# Changing an antibody Fv against a Polynucleobacter cupin

Target, a cupin from Polynucleobacter: MNKDRFLQELSRLGYPDPVEVTQPPGGHLDSHTHPFAVRALVVDGYIEIESQDGLRKYEAGDMFELAYEQSHSEAYGPTGVKYLASRKK

Starting Fv, heavy chain (HC) and light chain (LC): VH: EVQLVQSGAEVKKPGSSVKVSCKASGGTFEVFIISWVRQAPGQGLEWMGGYRQIRRTANYAQKFQGRVTITADESTSTAYMELSSLRSEDTAVYYCARMDRFQTYDPGDTEIKKFYWGQGTLVTVSS VL: DIQMTQSPSSLSASVGDRVTITCRASQSIDDDLNWYQQKPGKAPKLLIYDATTLQSGVPSRFSGSGSGTDFTLTISSLQPEDFATYYCQQDDEKYSTFGQGTKLEIK

The predicted pose of the binder on its target:
């Protein structure tokens, strides 16, 4: 998915403009939740997300989403990850 | 780590236009805002307008609507401000300013902003 | 456009003084308020963003407070390098307005 299409989908679904997120090489966040839904587009590196849907890897050009209060953990690739993230309450 | 370098000083005649450039170096962030702010001699800061890179849209102060155009060229990391129908009261130092917005990953959802300013460009409007 | 009114327009103070500068918005701007310091011939320097957040590298003697319409910049113990002009800025990332400035002079 390219950036323009991602931004178009955010607008269609009522998501606000995204922010840029950068995570460190080989980093990790333990299982947690958010009081918002997330839609994100990976632009560099990769992120692995573990949830009740299993472990999934998202690379540059991949989009991922997290439902409101969805439990998940995160791990980042050897070069880290950069992605555009939008939050909807 | 982001540096903003503006084009050089200009001397202009009334009725003409000026286009000031602002080149960013460093940083690879796609979510930023460029603002153009001017300061006449001995006067305060005046916001002219801004450009939101993620949506590629500009917004202008009402005073400058119709005379100012703010654009950006992503391929050269350069923003531009063009002011038309120049008058002597447009004599000022013109600044570009950039705000980059990030989000921390801690559960606090902390938003971090970083602000950068160009060196300023003197535009003198005289007969 | 939102109007931003600073008080006072100028102020004389001595090294070591506690200084307060206020800024009032014509309507609620939540915490969308920045404070800048500017010295002659230089670009403005951000001190505080989002009303209370101190910018990295800014001395802790600077603090901001307020929300809604009334905001205050405080310098707890004035230093020689703090003599400058100070501006508040409303900034909601689409539109922005600066206050008229407060010149802080040595007494």
């Amino acid at each position: 998915m390219n950036k323009d299409r991602f931004l178009q989908e955010l607008s269609r679904l009522g998501y606000p403009d995204p922010v840029e997120v950068t995570q460190p090489p080989g980093g990790h966040l333990d299982s947690h939740t958010h009081p918002f839904a997330v839609r994100a587009l990976v632009v560099d590196g990769y992120i692995e997300i573990e949830s009740q849907d299993g472990l999934r890897k998202y690379e540059a050009g991949d989009m991922f989403e997290l439902a409101y209060e969805q439990s998940h953990s995160e791990a980042y690739g050897p070069t880290g990850v950069k992605y555009l993230a939008s939050r909807k309450k | 780590e982001v540096q903003l370098v503006q084009s050089g000083a200009e001397v202009k005649k009334p009725g003409s236009s000026v286009k000031v450039s602002c080149k960013a170096s460093g940083g690879t962030f796609e979510v930023f805002i460029i603002s153009w702010v001017r300061q006449a001699p001995g006067q305060g800061l005046e916001w002219m307008g801004g450009y939101r890179q993620i949506r590629r849209t500009a917004n202008y102060a009402q005073k400058f609507q119709g005379r100012v155009t703010i654009t950006a060229d992503e391929s050269t990391s350069t923003a531009y401000m063009e002011l038309s129908s120049l008058r002597s009261e447009d004599t000022a130092v013109y600044y570009c300013a950039r705000m980059d917005r990030f989000q921390t990953y801690d559960p606090g959802d902390t938003e971090i902003k970083k602000f950068y300013w160009g060196q300023g460009t003197l535009v003198t409007v005289s007969s | 456009d939102i109007q931003m009114t600073q008080s006072p327009s100028s102020l004389s103070a001595s090294v070591g003084d506690r200084v307060t500068i206020t800024c009032r918005a014509s309507q609620s701007i939540d915490d969308d308020l920045n404070w800048y310091q500017q010295k002659p011939g230089k670009a403005p320097k951000l001190l505080i963003y989002d009303a209370t957040t101190l910018q990295s590298g800014v001395p802790s003697r600077f603090s901001g407070s307020g929300s809604g319409t009334d905001f205050t910049l405080t310098i707890s113990s004035l230093q020689p390098e703090d003599f400058a002009t100070y501006y508040c800025q409303q900034d909601d990332e689409k539109y922005s307005t600066f206050g008229q400035g407060t010149k802080l002079e040595i007494k």

The site spans a target helix (Lys3 to Ser11), the loop and strand from Asp17 to Gln23, and nearby residues including Phe36 and Arg87. The starting Fv meets it through the HC loops, with no LC contacts. Numbering is sequential along each chain. All structures and binding effects here are computed, not measured.

## 1. HC E30L

E30L in CDR-H1 leaves predicted binding about the same. HC Glu30 forms a salt bridge with target Lys3, whereas leucine lies against target Val43 and Leu84. Both keep a backbone hydrogen bond to target Glu20. The nonpolar contact may offset the lost charge pair.

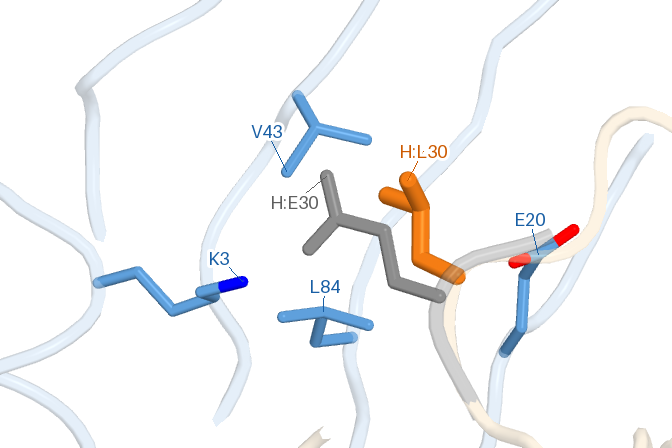
HC E30L near target Lys3, Glu20, Val43 and Leu84, with the old side chain gray, the new one orange and target residues blue. Throughout, dashed lines are the polar contacts of just the one model drawn; some don't hold up in repeat predictions, and the text doesn't count them.

## 2. HC I54Q and R56W

Together, I54Q and R56W in CDR-H2 are predicted to weaken binding. HC Ile54 rests against target Leu7, Asp17 and Pro18; glutamine adds a hydrogen bond to Asp17 but loses Pro18. HC Trp56 lies along target Asp4, Leu7 and Gln8, removing both arginine's salt bridge to Asp4 and its unfavorable proximity to Lys3. HC Val31 also shifts off target Val19 and Glu20. Either change could be responsible.

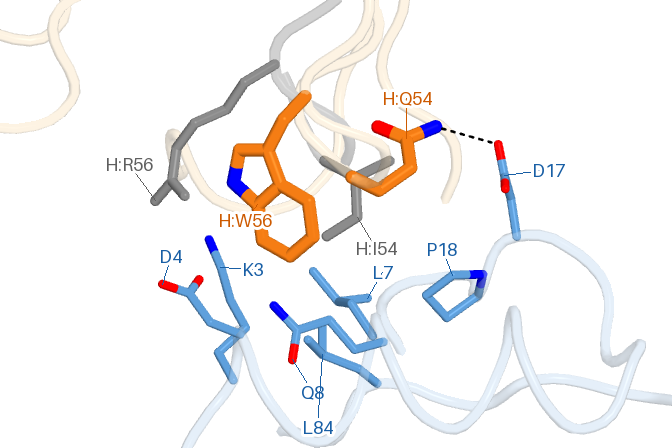
HC I54Q and R56W with target Lys3, Asp4, Leu7, Gln8, Asp17 and Pro18.

## 3. HC I54W and R101F

With I54W in CDR-H2 and R101F in CDR-H3, the mutant ranks far worse. In the parent sequence, HC Ile54 sits by target Leu7 and Pro18, and HC Arg101 touches target Val19. The mutant cannot be placed reliably on the target, so crowding by the aromatic rings is only a guess.

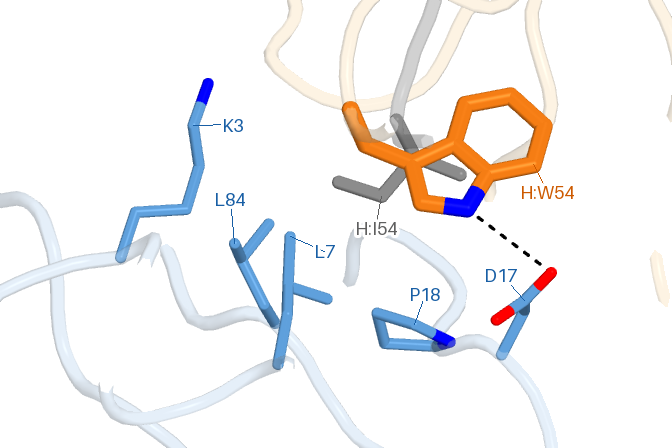
HC I54W with target Leu7, Asp17 and Pro18.

## 4. HC D109S

D109S in CDR-H3 has little effect on predicted affinity. HC Asp109 contacts target Phe36 and pairs with the charge of Arg87, while serine makes only a backbone hydrogen bond to Arg87. The salt bridge appears dispensable.

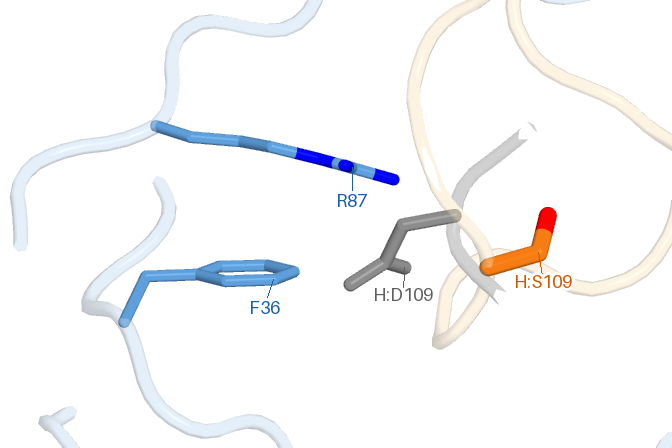
HC D109S beside target Phe36 and Arg87.

## 5. HC R55K and R101W

Combining R55K in CDR-H2 with R101W is expected to reduce affinity. HC Arg55 forms a salt bridge with target Asp17 and hydrogen bonds to Ser11 and the Leu7 backbone. Lysine keeps the salt bridge but loses those bonds to the helix. HC Trp101 touches target Val19, as arginine does. The cost cannot be assigned to one change.

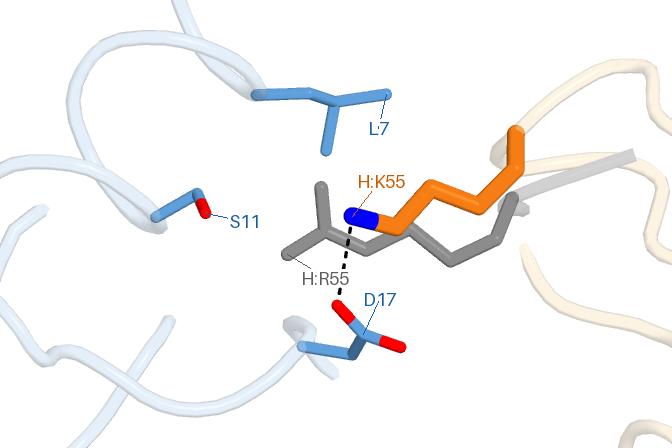
HC R55K with target Leu7, Ser11 and Asp17.

## 6. HC R55K and T104Y

Predicted binding is weaker when R55K is paired with T104Y in CDR-H3. HC Thr104 has no persistent target contact in the parent sequence, and the mutant has no dependable modelled arrangement to explain the loss. Lys55 is shared with the previous mutant, which casts suspicion on it without isolating it.

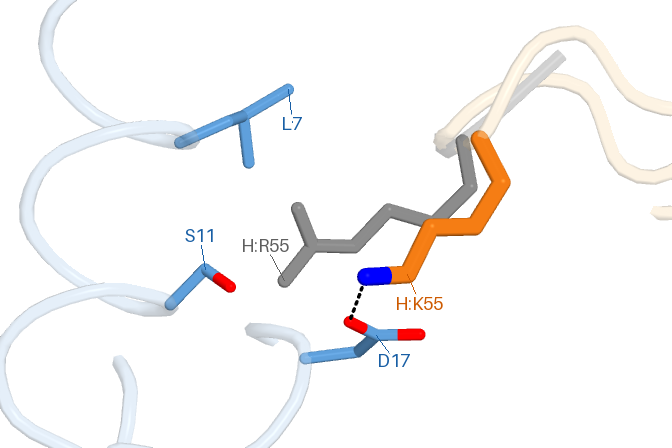
HC R55K shown against target Leu7, Ser11 and Asp17.

## 7. HC T104A and Y105N

T104A with Y105N ranks about level with the parent sequence. Neither threonine nor alanine at HC 104 holds a steady contact. HC Tyr105 leans on target Gln23 and Leu29, while asparagine only grazes Gln23 and Pro24, suggesting that the ring contributes little.

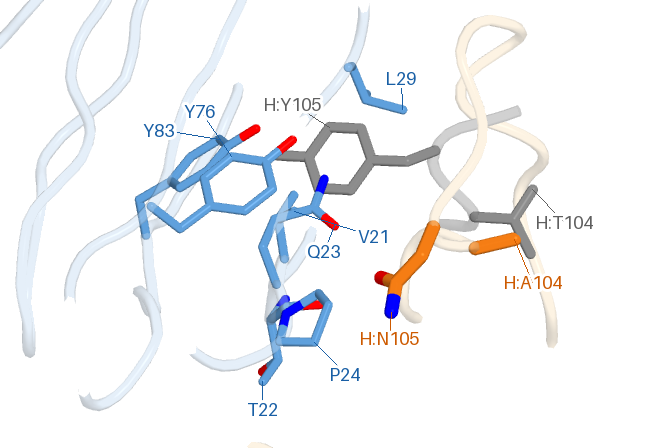
HC Y105N and T104A near target Gln23, Pro24 and Leu29.

## 8. HC Y105S

Predicted binding is essentially unchanged by Y105S. Serine gives up target Leu29 and just brushes Gln23. This single change supports the view that HC 105 does not need a large side chain.

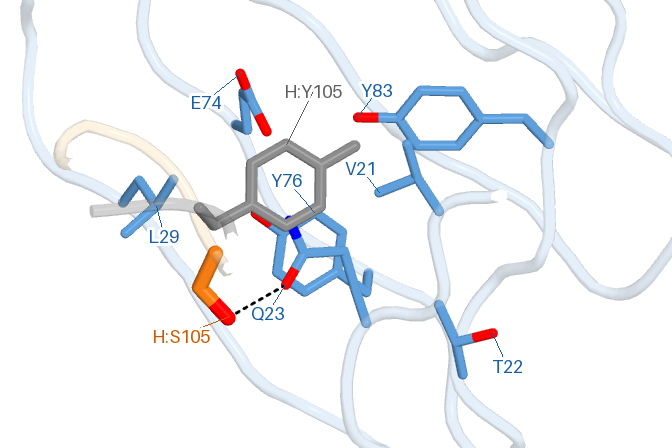
HC Y105S near target Gln23 and Leu29.

## 9. HC V31T and Y105F

V31T in CDR-H1 plus Y105F makes little difference to expected affinity. HC Thr31, similar in shape to valine, keeps the contacts with target Val19 and Glu20. HC Phe105 moves from target Gln23 and Leu29 to His34, Val38, Tyr83 and Ala85. That largely nonpolar setting should suit phenylalanine, yet no net gain appears. The starting Fv remains the parent sequence.

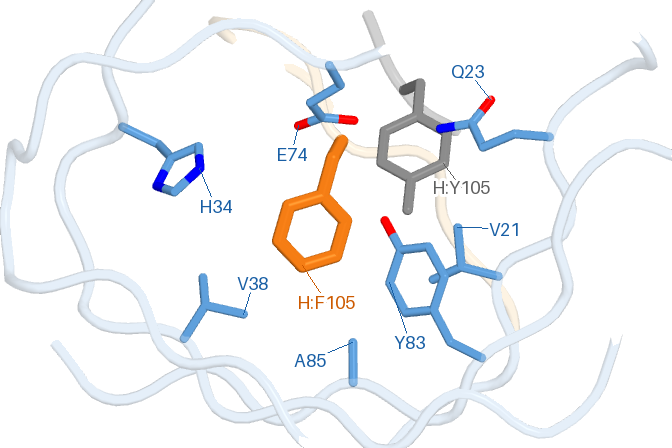
HC Y105F with target Gln23, His34, Val38, Tyr83 and Ala85.

## 10. HC Q103D

The Q103D mutant, in CDR-H3, ranks about the same as the parent sequence. HC Gln103 touches target Val19 and hydrogen bonds to Arg87. Aspartate forms a salt bridge with Arg87, trades Val19 for Val21 and bonds backbone to backbone with Glu20. The cost of stripping water from a charge beside valine may cancel these gains.

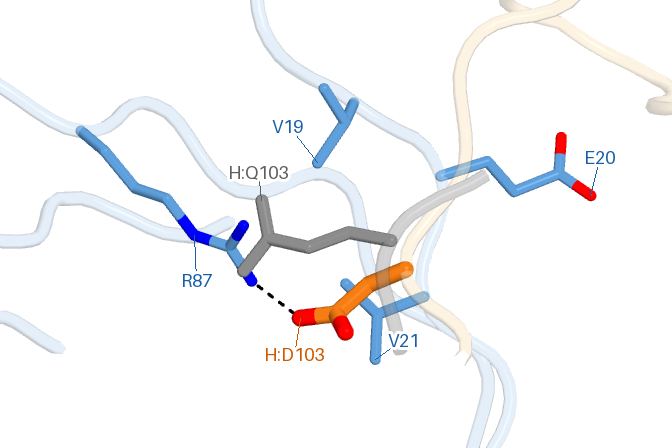
HC Q103D with target Val19, Glu20, Val21 and Arg87.

## 11. HC F29K

F29K in CDR-H1 is predicted to strengthen binding. HC Phe29 rests against the acidic target Glu20, and lysine turns that contact into a salt bridge, plausibly a better chemical match. HC Gln103 also gains a backbone hydrogen bond with target Thr22, so the benefit may be partly indirect. This mutant becomes the parent sequence.

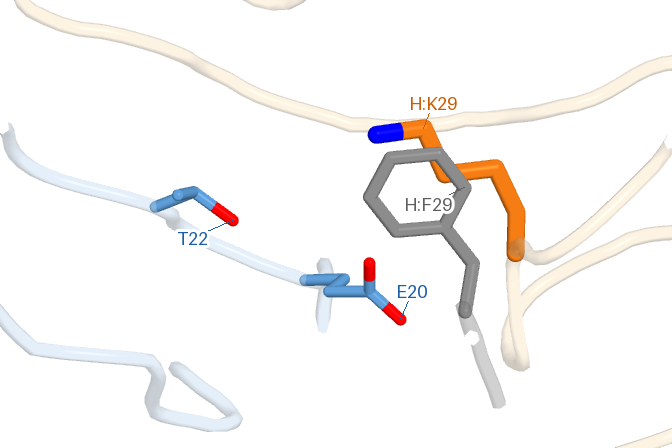
HC F29K near target Glu20 and Thr22.

## 12. HC Q103I

Q103I is expected to enhance affinity. In the current parent sequence, HC Gln103 touches target Val21, hydrogen bonds to Arg87 and pairs its backbone with Glu20 and Thr22. Isoleucine keeps the backbone pairing, drops the Arg87 bond and covers both Val19 and Val21. A branched, nonpolar side chain probably suits these valines better than glutamine or aspartate, and it favors an extended backbone. The change is carried forward.

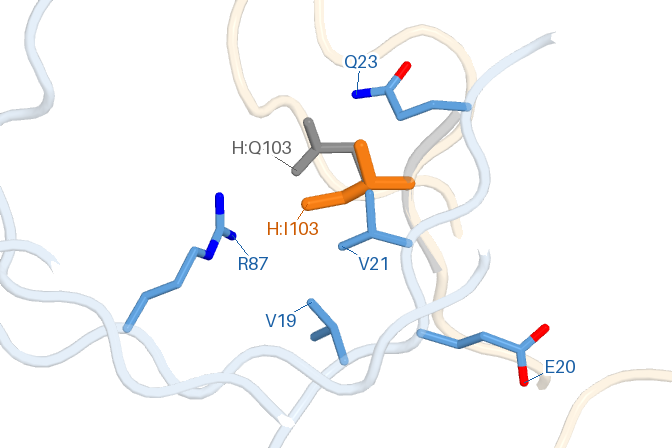
HC Q103I with target Val19, Glu20, Val21 and Arg87.

## 13. HC F102Y

With F102Y in CDR-H3, predicted binding holds roughly steady. HC Phe102 skims target Glu20. Tyrosine makes fuller contact, but its hydroxyl finds no hydrogen bond on the target. Phenylalanine stays.

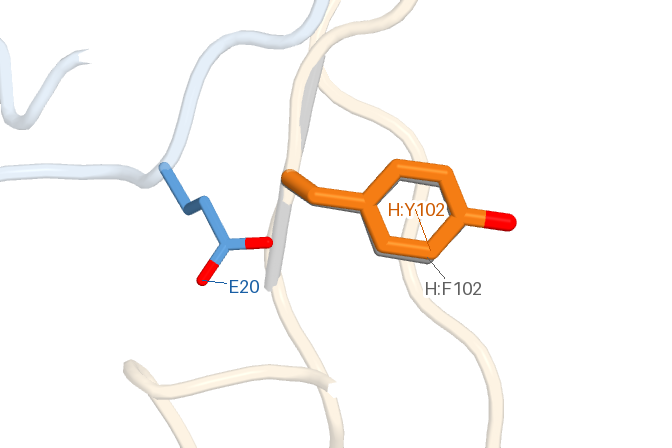
HC F102Y beside target Glu20.

## 14. HC R55M

R55M ranks about even with the parent sequence. Methionine still touches target Asp17 but loses arginine's salt bridge and its bonds to Leu7 and Ser11. HC Arg56 also no longer sits near the like charge of target Lys3, which may compensate. Losing the helix bonds is therefore not enough to explain the Lys55 mutants. Arginine is retained.

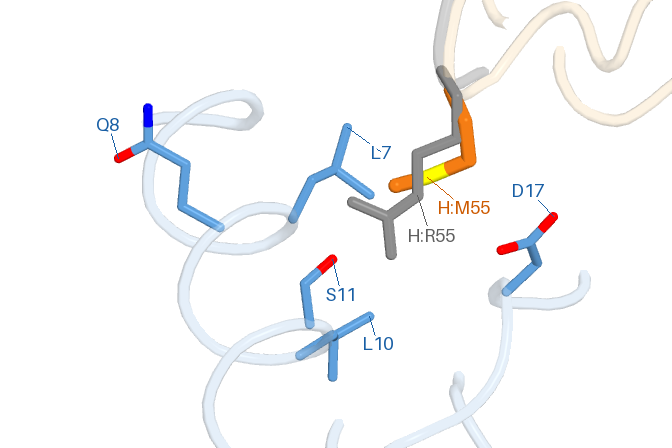
HC R55M with target Leu7, Ser11 and Asp17.

## 15. HC T104L and D109L

Predicted binding is stronger with T104L and D109L together. HC Leu104 settles against target Thr22, which threonine hardly reaches. HC Leu109 replaces aspartate's hydrogen bond to target His34 with nonpolar contact against His34 and Phe36, keeping the backbone bond to Arg87. HC Tyr105 gains contact with target Thr22, and HC Asp106 a backbone bond to Gln23.

A closer fit of CDR-H3 seems to outweigh the loss of the HC Lys29 salt bridge and the approach of HC Arg101 to the like-charged target Arg87. Neither leucine is tested alone, and both enter the parent sequence.

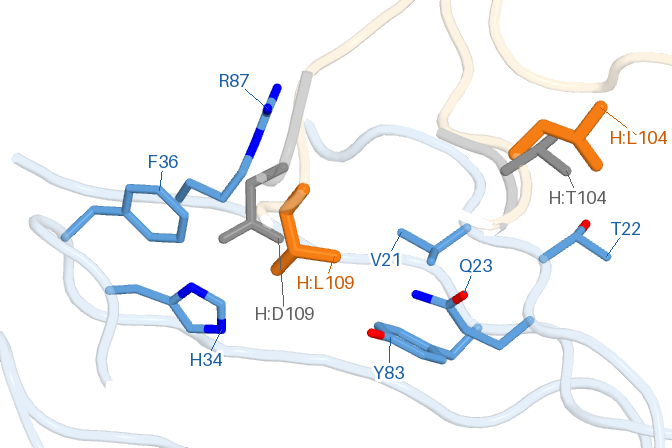
HC D109L and T104L with target Thr22, His34, Phe36 and Arg87.

## 16. HC I54M and P107L

I54M with P107L in CDR-H3 is predicted to weaken binding sharply. HC Met54 keeps target Leu7 and Pro18 but exchanges Asp17 for Leu84. HC Leu107 keeps proline's contact with target Leu29 and adds His32. Salt bridges even return, from HC Lys29 to target Glu20 and from HC Arg56 to target Asp4. The contacts do not explain the drop, although losing proline's rigidity or isoleucine's shape might.

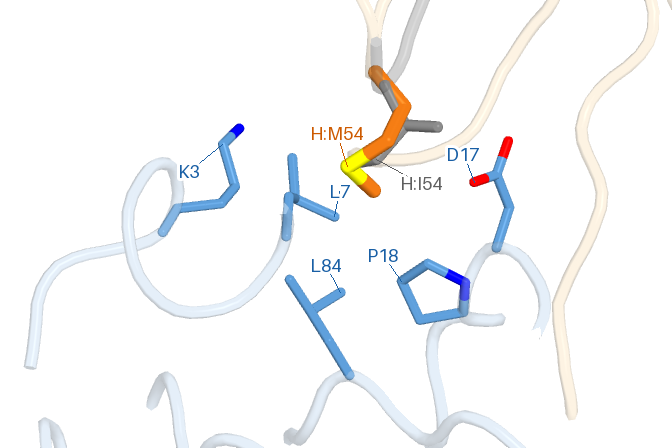
HC I54M with target Leu7, Asp17, Pro18 and Leu84.

## The resulting design

The best design is mutant 15, carrying HC F29K, Q103I, T104L and D109L. It ranks far better than the starting Fv, and its interface is predicted with confidence.

Final Fv: VH: EVQLVQSGAEVKKPGSSVKVSCKASGGTKEVFIISWVRQAPGQGLEWMGGYRQIRRTANYAQKFQGRVTITADESTSTAYMELSSLRSEDTAVYYCARMDRFILYDPGLTEIKKFYWGQGTLVTVSS VL: DIQMTQSPSSLSASVGDRVTITCRASQSIDDDLNWYQQKPGKAPKLLIYDATTLQSGVPSRFSGSGSGTDFTLTISSLQPEDFATYYCQQDDEKYSTFGQGTKLEIK

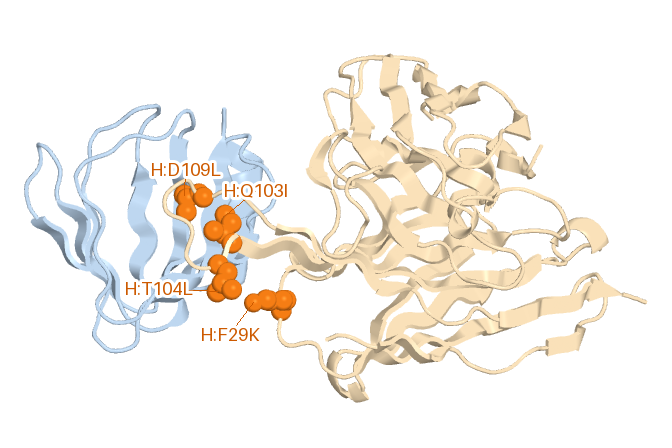
The whole final complex, with the target pale blue, the binder pale orange and side chains that differ from the start as orange spheres.

## What this target wants

The predictions favor a CDR-H3 whose backbone bonds along target Glu20, Thr22 and Gln23, with nonpolar side chains around it. The clearest case is isoleucine at HC 103 over target Val19 and Val21. Leucines at HC 104 and 109, facing target Thr22 and His34/Phe36, are favored as a pair. Lysine is preferred to phenylalanine at HC 29, though its salt bridge to target Glu20 is absent from the final model.

In CDR-H2, HC Ile54 covers target Leu7 and Pro18, while HC Arg52 and Arg55 pair with target Asp17. Methionine is tolerated at HC 55, and HC 105 accepts small or aromatic residues. Acids at HC 103 or 109 offer no predicted advantage despite the nearby target Arg87.

The predictions argue against replacing HC Ile54 or Pro107, lysine at HC 55, and aromatics at HC 56, 101 or 104. Each appears only in double mutants, so these cautions are tentative.